Editing a nanobody against a HEPN domain protein

The target is a HEPN domain protein from the Patescibacteria group.

Target sequence, possibly a single domain of the protein: MTEKETRGAVKYWEITAKRDYDTMLGLFKIKRYPESLFFGHIVLEKTLKGLVVQETGEQAPFTHDLIRLAKLTKISLNKNELDLLKTISAFNIRARYPEQKLKLYKICTEKYTKDKLEKITKLYKSLCQNQKQ

Starting nanobody, numbered sequentially rather than by an antibody scheme: QVQLQESGGGLVQPGGSLRLSCAASGFTLSTIDMRWYRQAPGEEREFVAFIVSLLDTTNYADSVKGRFTISRDNGKNTLYLQMNSLKPEDTAVYFCVADLPGLTRSWGQGTQVTVSS

Here is the predicted structure of the unmutated complex.
């Protein structure tokens, strides 16, 4: 991609990630806990895709695999951050089946959801520090 | 119009404490992610702390963790940074920062903190 096309693609991912971050927090406020965590996955995915475009100068791959995206950014993540990406990836898969979705309502208490959102927010803001402006 | 005004800086001895204040106007502070940054002479601006609007989750740079506390008083629309066990390395201009919608950041003018014998 050209330099102009690369900057445009990076901005697309950054802006849409911020909008979804605001949505994630709003969903938590209205007690939609599984939905909030699902948006947490989307926030990290879009943020990582923007960083992939910034690193490679190429379009981000069409994937929901957060670990693959993280590797393409060449940003070093610690063990806790990698474990978070693995945990959050599971919510996307479980939403495919109605029975699994109902089980998510039981798992996603306020305390569980807040704990995960705190970790997601810290990682999101840390990744944002790697964005060039 | 969004405005941020820092205060509470000054000269303090090593091991001392200061509390910085940031008065916000033009927006409701509780609804916006807020940050503190600092800039030492000849250096780039450095992240210090943030507080998330709805979760009240806080995070700190490793260099200040355990010594600094970010907080806010929504009734006064004011952000705080409590700085304890201050070191000469903490000498900097400290900035209050608001993460506004649309990837827009608003910065205060800064307040000087000097830690010296």
């Amino acid at each position: 991609m050209t330099e102009k096309e690369t900057r445009g693609a990076v901005k697309y991912w950054e802006i849409t990630a911020k909008r979804d971050y605001d949505t994630m927090l709003g969903l938590f406020k209205i007690k939609r806990y599984p939905e909030s965590l699902f948006f947490g996955h989307i926030v990290l995915e879009k943020t990582l895709k923007g960083l992939v475009v910034q690193e490679t100068g190429e379009q981000a791959p069409f994937t929901h695999d957060l670990i693959r995206l993280a590797k393409l950014t060449k940003i070093s993540l610690n063990k806790n951050e990698l474990d978070l990406l693995k945990t959050i990836s599971a919510f996307n898969i479980r939403a495919r089946y109605p029975e699994q979705k109902l089980k998510l309502y039981k798992i996603c208490t306020e305390k569980y959801t807040k704990d995960k959102l705190e970790k997601i927010t810290k990682l999101y803001k840390s990744l944002c520090q790697n964005q060039k402006q | 119009q969004v405005q941020l005004q820092e205060s509470g800086g000054g000269l303090v001895q090593p091991g001392g404490s200061l509390r910085l204040s940031c008065a916000a106007s033009g927006f409701t502070l509780s609804t916006i992610d807020m940050r503190w940054y600092r800039q030492a002479p000849g250096e780039e601006r450095e992240f210090v702390a943030f507080i998330v609007s709805l979760l009240d989750t806080t995070n700190y740079a490793d260099s200040v963790k355990g010594r600094f506390t970010i907080s806010r008083d929504n009734g006064k629309n004011t952000l705080y940074l409590q700085m304890n066990s201050l070191k000469p390395e903490d000498t900097a201009v400290y900035f209050c920062v608001a993460d506004l919608p649309g990837l827009t950041r608003s910065w205060g003018q800064g307040t000087q903190v000097t830690v010296s014998s």

Every structure and binding outcome here is computed, and none has been measured.

1. What does p.Phe50Pro do to the binder's CDR2, where Phe50 rests against the target's Lys122 and Lys125? Predicted binding is far weaker, so the starting design remains the parent sequence, the one that the next edit builds on. The model cannot place the variant with confidence. Proline removes the aromatic ring and restricts the backbone, and either could be responsible.

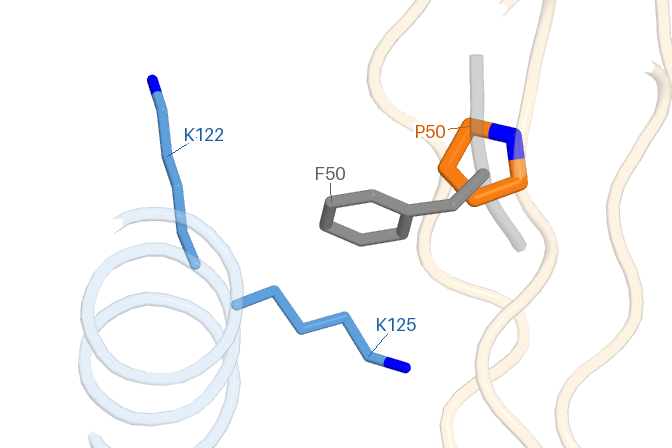
The edit p.Phe50Pro, with the old side chain in gray, the new one in orange, and target residues Lys122 and Lys125 in blue. Each close-up shows one of several predicted models, with close polar atoms joined by dashes; the text counts only contacts that most of the models share.

2. What if p.Phe50Trp puts a larger ring against the same target lysines? This design ranks better and becomes the parent sequence. The binder's Trp50 still lies against the target's Lys122 and Lys125. Lysine has a long hydrocarbon stem beneath its charged tip, and the broader ring may cover those stems more fully.

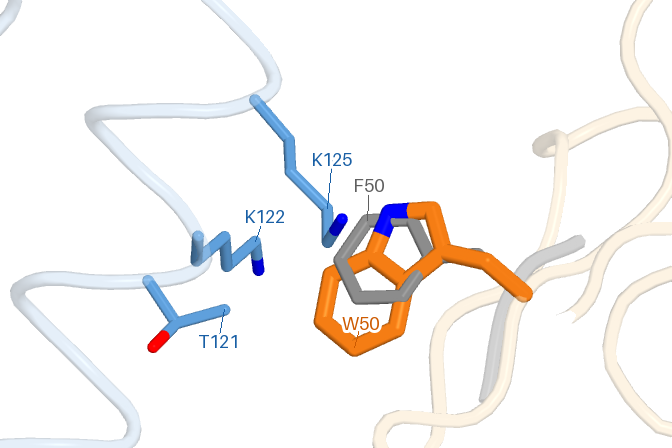
The edit p.Phe50Trp beside target residues Thr121, Lys122 and Lys125.

3. How do p.Leu54Ala, p.Thr57Arg and p.Leu103Ile fare together? On the target, Leu25 and Lys29 meet binder Leu54, Glu118 meets binder Thr57, and Glu14, Ile15 and Lys18 meet Leu103 of CDR3. The combination is predicted to destabilize the complex and is dropped. Ala54 keeps the same partners, while Ile103 trades target Lys18 for Lys11. Arg57 forms salt bridges with target Asp115 and Glu118 but brings its positive charge close to Lys114. That repulsion or the smaller side chain at 54 may outweigh the bridges, though this trial cannot separate the edits.

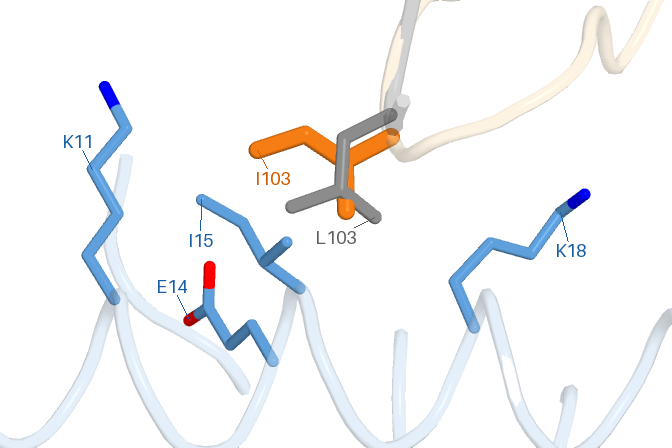
The edit p.Leu103Ile among target residues Lys11, Glu14, Ile15 and Lys18.

4. Pro101 in CDR3 only grazes the target's Lys18 and Asp22, so what comes of p.Pro101Ile? By the model, the variant is less likely to bind, and the parent sequence stays. Ile101 brushes target Asp22 and adds no firm contact. The proline may matter more for shaping the loop than for touching the target.

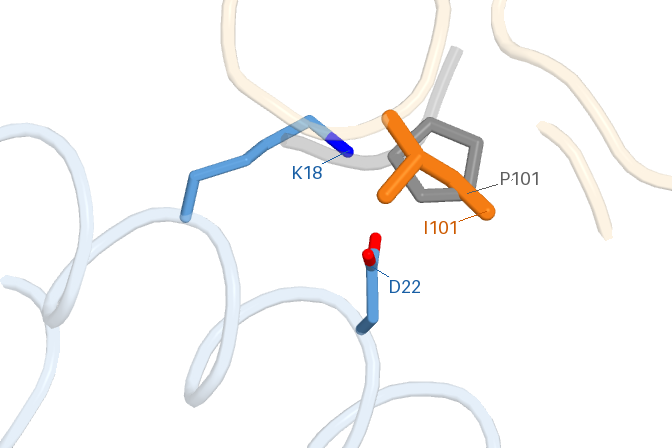
The edit p.Pro101Ile near target residues Lys18 and Asp22.

5. What happens when p.Leu54Pro, p.Asp56Gln and p.Leu103Ile are combined? Binder Leu54 sits against target Leu25 and Lys29, binder Asp56 has no consistent partner, and binder Leu103 touches target Glu14, Ile15 and Lys18. The result ranks far worse and is discarded. No reliable arrangement of the complex emerges. A proline distorting CDR2 is a plausible cause, but the other edits could contribute.

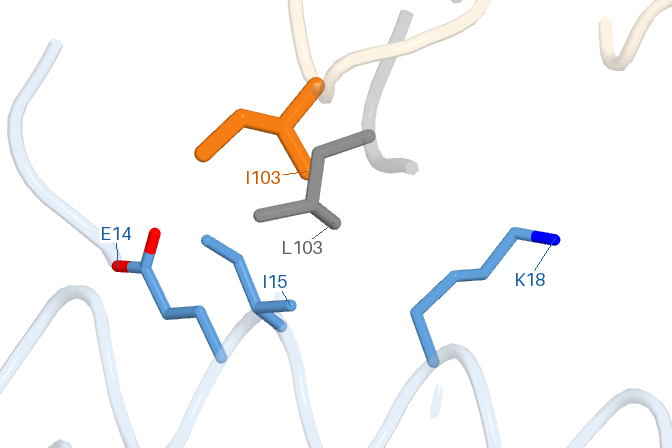
The edit p.Leu103Ile with target residues Glu14, Ile15 and Lys18.

6. In CDR1, Arg35 holds a positive charge near the target's positive Lys125. What does p.Arg35Tyr change? Predicted binding is stronger, and the edit joins Trp50 in the parent sequence. Tyr35 makes a hydrogen bond to target Lys125, while binder Asp99 loses its salt bridge to that lysine. Replacing a repulsive neighbor with a neutral hydrogen-bonding partner appears to be worth more than the lost bridge.

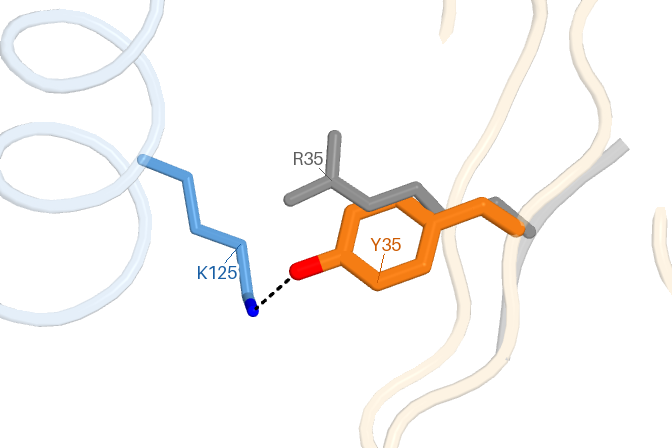
The edit p.Arg35Tyr next to the target's Lys125.

7. How does the complex respond to p.Val52Thr, at a CDR2 valine that leans on the target's Leu25? The model finds it far less likely to form, so valine stays. Thr52 leaves that leucine and only skims target Thr121 and Lys125. Binder Leu55 loses its backbone hydrogen bond to target Lys114, although binder Asp99 regains its bridge to target Lys125. Threonine is nearly the same shape as valine, which suggests that a polar hydroxyl is poorly tolerated in this hydrophobic spot.

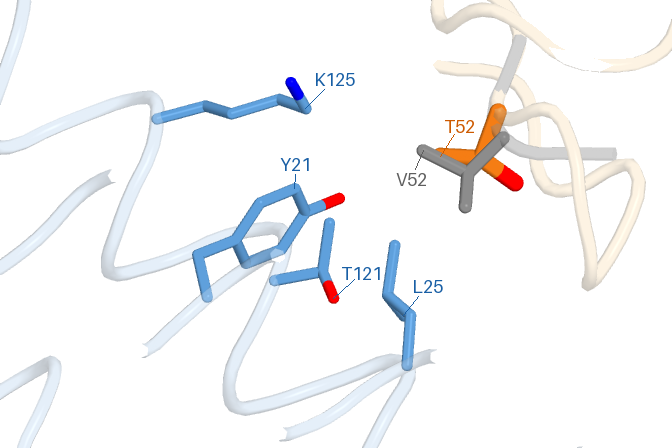
The edit p.Val52Thr among target residues Tyr21, Leu25, Thr121 and Lys125.

8. What follows when p.Trp50His replaces the ring that covers the target's Lys122 and Lys125? The edit is predicted to destabilize the complex greatly and is not kept. His50 stays against target Lys125 alone, and binder Asp99 again bridges to that lysine. A smaller, more polar ring is probably a poor cover for the lysine stems.

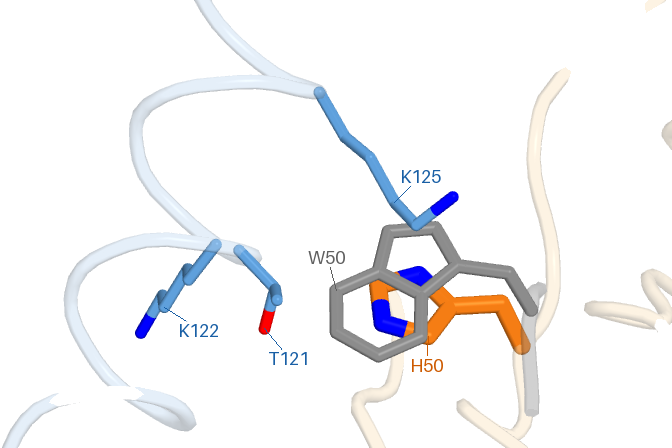
The edit p.Trp50His facing target residues Thr121, Lys122 and Lys125.

9. Where do p.Tyr35Gln, p.Leu55Tyr and p.Thr57Tyr take the design? Binder Tyr35 hydrogen-bonds to target Lys125, and binder Thr57 touches target Glu118. Binder Leu55 nestles among target Leu25, Phe28 and Leu117, with its backbone hydrogen-bonded to Lys114. Predicted binding becomes much weaker, and none of the edits is carried forward. The model finds no convincing placement, leaving no new contacts to read. The bulky tyrosines may crowd the CDR2 contact, and losing the ring at 35 could also matter.

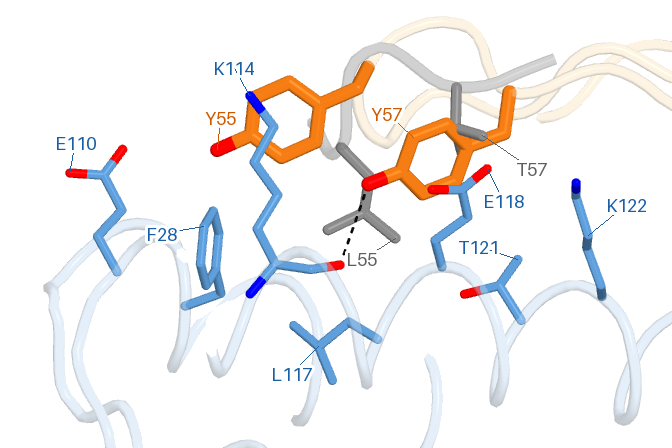
The edits p.Leu55Tyr and p.Thr57Tyr, with target residues including Phe28, Lys114, Leu117 and Glu118.

10. With p.Trp50Tyr, how does tyrosine compare with the tryptophan lying on the target's Lys122 and Lys125? The two rank about the same, and the parent sequence keeps Trp50. Tyr50 contacts only target Lys125, while binder Val52 picks up target Thr121 and binder Leu54 picks up target Lys29. Histidine also loses target Lys122, so that loss alone is unlikely to explain its result. Ring size and hydrophobic character may count for more.

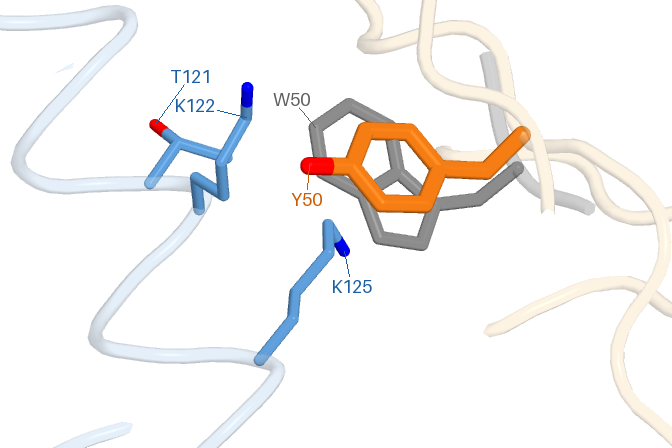
The edit p.Trp50Tyr alongside target residues Thr121, Lys122 and Lys125.

11. What is the effect of moving the side-chain branch through p.Leu54Ile, p.Leu55Ile and p.Leu103Ile? In the parent sequence, Leu54 touches target Leu25, and binder Leu103 touches target Ile15. Binder Leu55 meets target Leu25, Phe28 and Leu117, and its backbone bonds to Lys114. The set is predicted to stabilize the complex, and all three edits enter the parent sequence. Ile54 keeps its partner. Ile55 gives up target Leu25 and the backbone bond but adds Glu118 and Thr121, and binder Ile103 spans target Lys11, Ile15 and Lys18. A closer fit to the helices is a likely reason, though no single edit can take the credit.

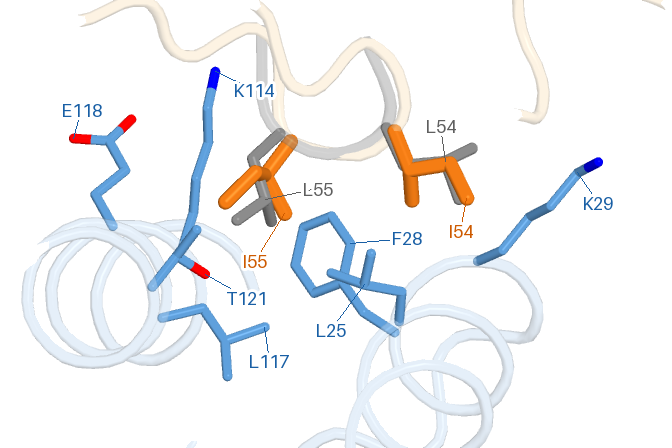
The edits p.Leu55Ile and p.Leu54Ile, with target residues including Leu25, Phe28, Leu117, Glu118 and Thr121.

12. Leu100 in CDR3 makes only glancing contact with the target's Lys18. What happens when p.Leu100Gly removes its side chain? Predicted binding is essentially unchanged, and the edit is not adopted. Gly100 lightly touches target Lys18 and Asp22. Binder Asp99 gains a salt bridge to target Lys18, and binder Tyr35 and Pro101 settle against target Lys125 and Asp22, respectively. Either the leucine contributes little or these gains offset its loss.

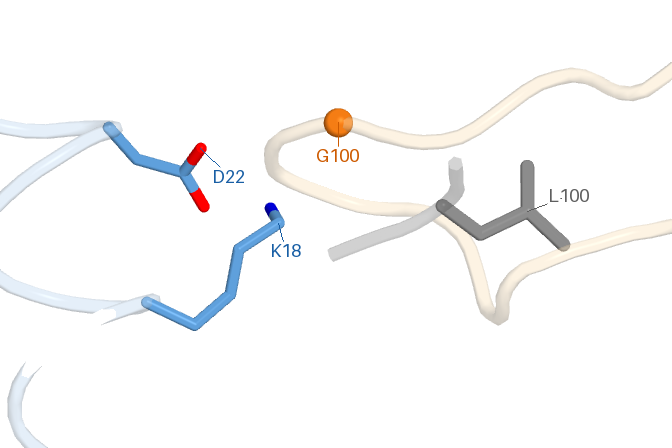
The edit p.Leu100Gly near target residues Lys18 and Asp22.

13. What does p.Asp56Gln do on its own, at a CDR2 residue that just reaches the target's Lys114? By the model, the variant is about as likely to bind as the parent sequence, which stands. Gln56 brushes target Lys114 and Glu118, and the backbone of binder Leu100 gains a hydrogen bond to target Lys18. Position 56 seems peripheral, making this edit a less likely cause of the drop in trial 5.

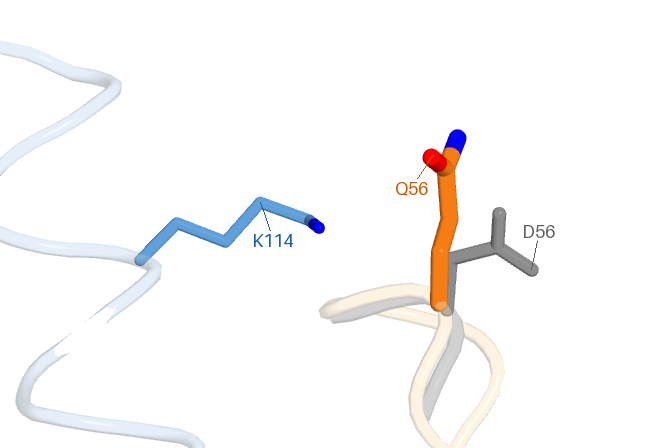
The edit p.Asp56Gln beside the target's Lys114.

14. How does p.Tyr35Lys play out where the binder's tyrosine hydrogen-bonds to the target's Lys125? It ranks far worse, so Tyr35 remains. Lys35 loses the bond and puts a positive charge beside the target lysine. Binder Trp50 slips off target Thr121, while binder Val52, Ile54 and Ile55 gain contact with target Thr121, Lys29 and Lys114, respectively. As with the original arginine, charge repulsion is the likely problem.

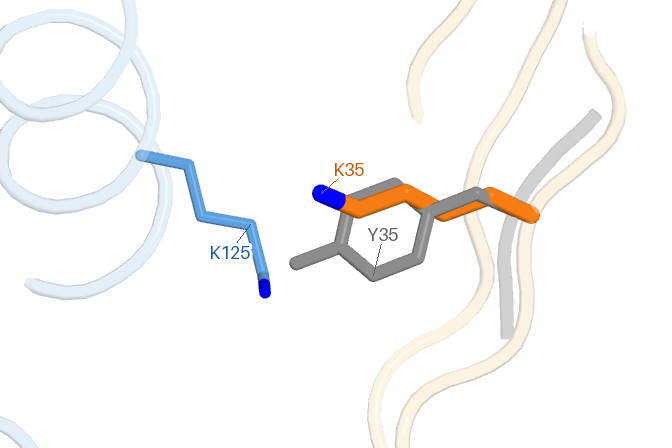
The edit p.Tyr35Lys next to the target's Lys125.

15. What about p.Leu29Ile, at a CDR1 residue with no lasting target contact? The ranking stays about level, and the parent sequence is retained. Ile29 finds no steady partner either, so this conservative swap probably leaves the binding surface as it is.

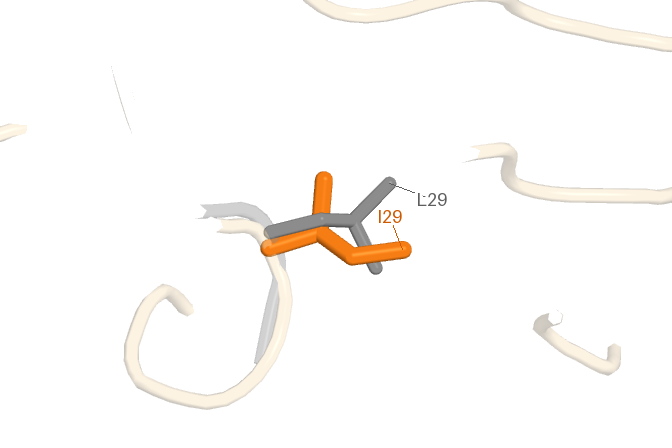
The edit p.Leu29Ile, with no target residue near enough to be drawn.

16. What results from p.Asp33Tyr, p.Tyr35Arg and p.Pro101Ala together? Asp33 in CDR1 rests on and hydrogen-bonds to target Tyr21, and forms a salt bridge with target Lys125. Binder Tyr35 bonds to that same lysine, and binder Pro101 grazes target Lys18 and Asp22. Predicted binding is far weaker, and the edits are set aside. The modelled complex is too uncertain to show new contacts. Removing a negative charge and restoring a positive one near target Lys125 is plausibly costly, but each edit's share is unknown.

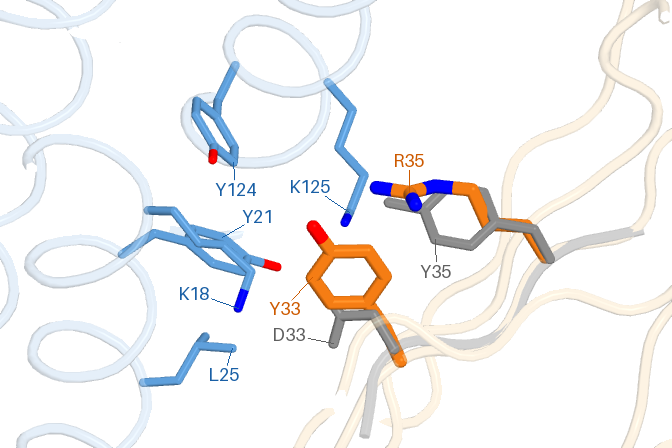
The edits p.Asp33Tyr and p.Tyr35Arg, with the variant laid onto the earlier design's pose, near target residues including Tyr21, Tyr124 and Lys125.

The best design overall comes from trial 11 and carries p.Arg35Tyr, p.Phe50Trp, p.Leu54Ile, p.Leu55Ile and p.Leu103Ile. It ranks far better than the starting nanobody, and its interface is predicted with confidence.

Final sequence: QVQLQESGGGLVQPGGSLRLSCAASGFTLSTIDMYWYRQAPGEEREFVAWIVSIIDTTNYADSVKGRFTISRDNGKNTLYLQMNSLKPEDTAVYFCVADLPGITRSWGQGTQVTVSS

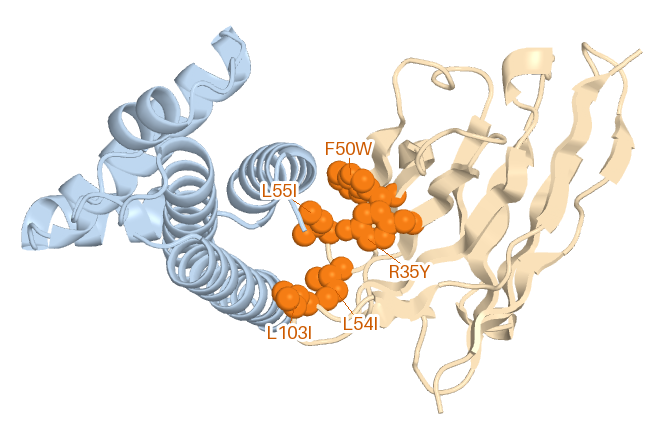
The whole final complex, with the target in pale blue, the binder in pale orange, and side chains that differ from the start as orange spheres.

On this helical, lysine-rich surface, the predictions favor a binder that surrounds target Lys125 with complementary groups. Binder Asp33 supplies a negative charge and also bonds to target Tyr21, though it is never edited alone. Binder Tyr35 supplies a neutral hydrogen bond. Binder position 50 calls for a large aromatic ring, with tryptophan covering target Thr121, Lys122 and Lys125, and tyrosine ranking about as well.

Elsewhere, the predictions favor branched hydrophobic side chains: binder Val52 and Ile54 on target Leu25, binder Ile55 on target Phe28, Leu117, Glu118 and Thr121, and binder Ile103 on target Lys11, Ile15 and Lys18. The isoleucines are supported only as a group. Binder Thr57 adds a hydrogen bond to target Glu118, while binder positions 29, 56 and 100 tolerate the edits tried.

In the binder, the predictions argue against a positive charge at 35, proline or histidine at 50, a polar threonine at 52, and isoleucine in place of Pro101. Several designs that gain a salt bridge still rank worse, so a new bridge is best judged alongside the packing it costs and the like charges it brings together.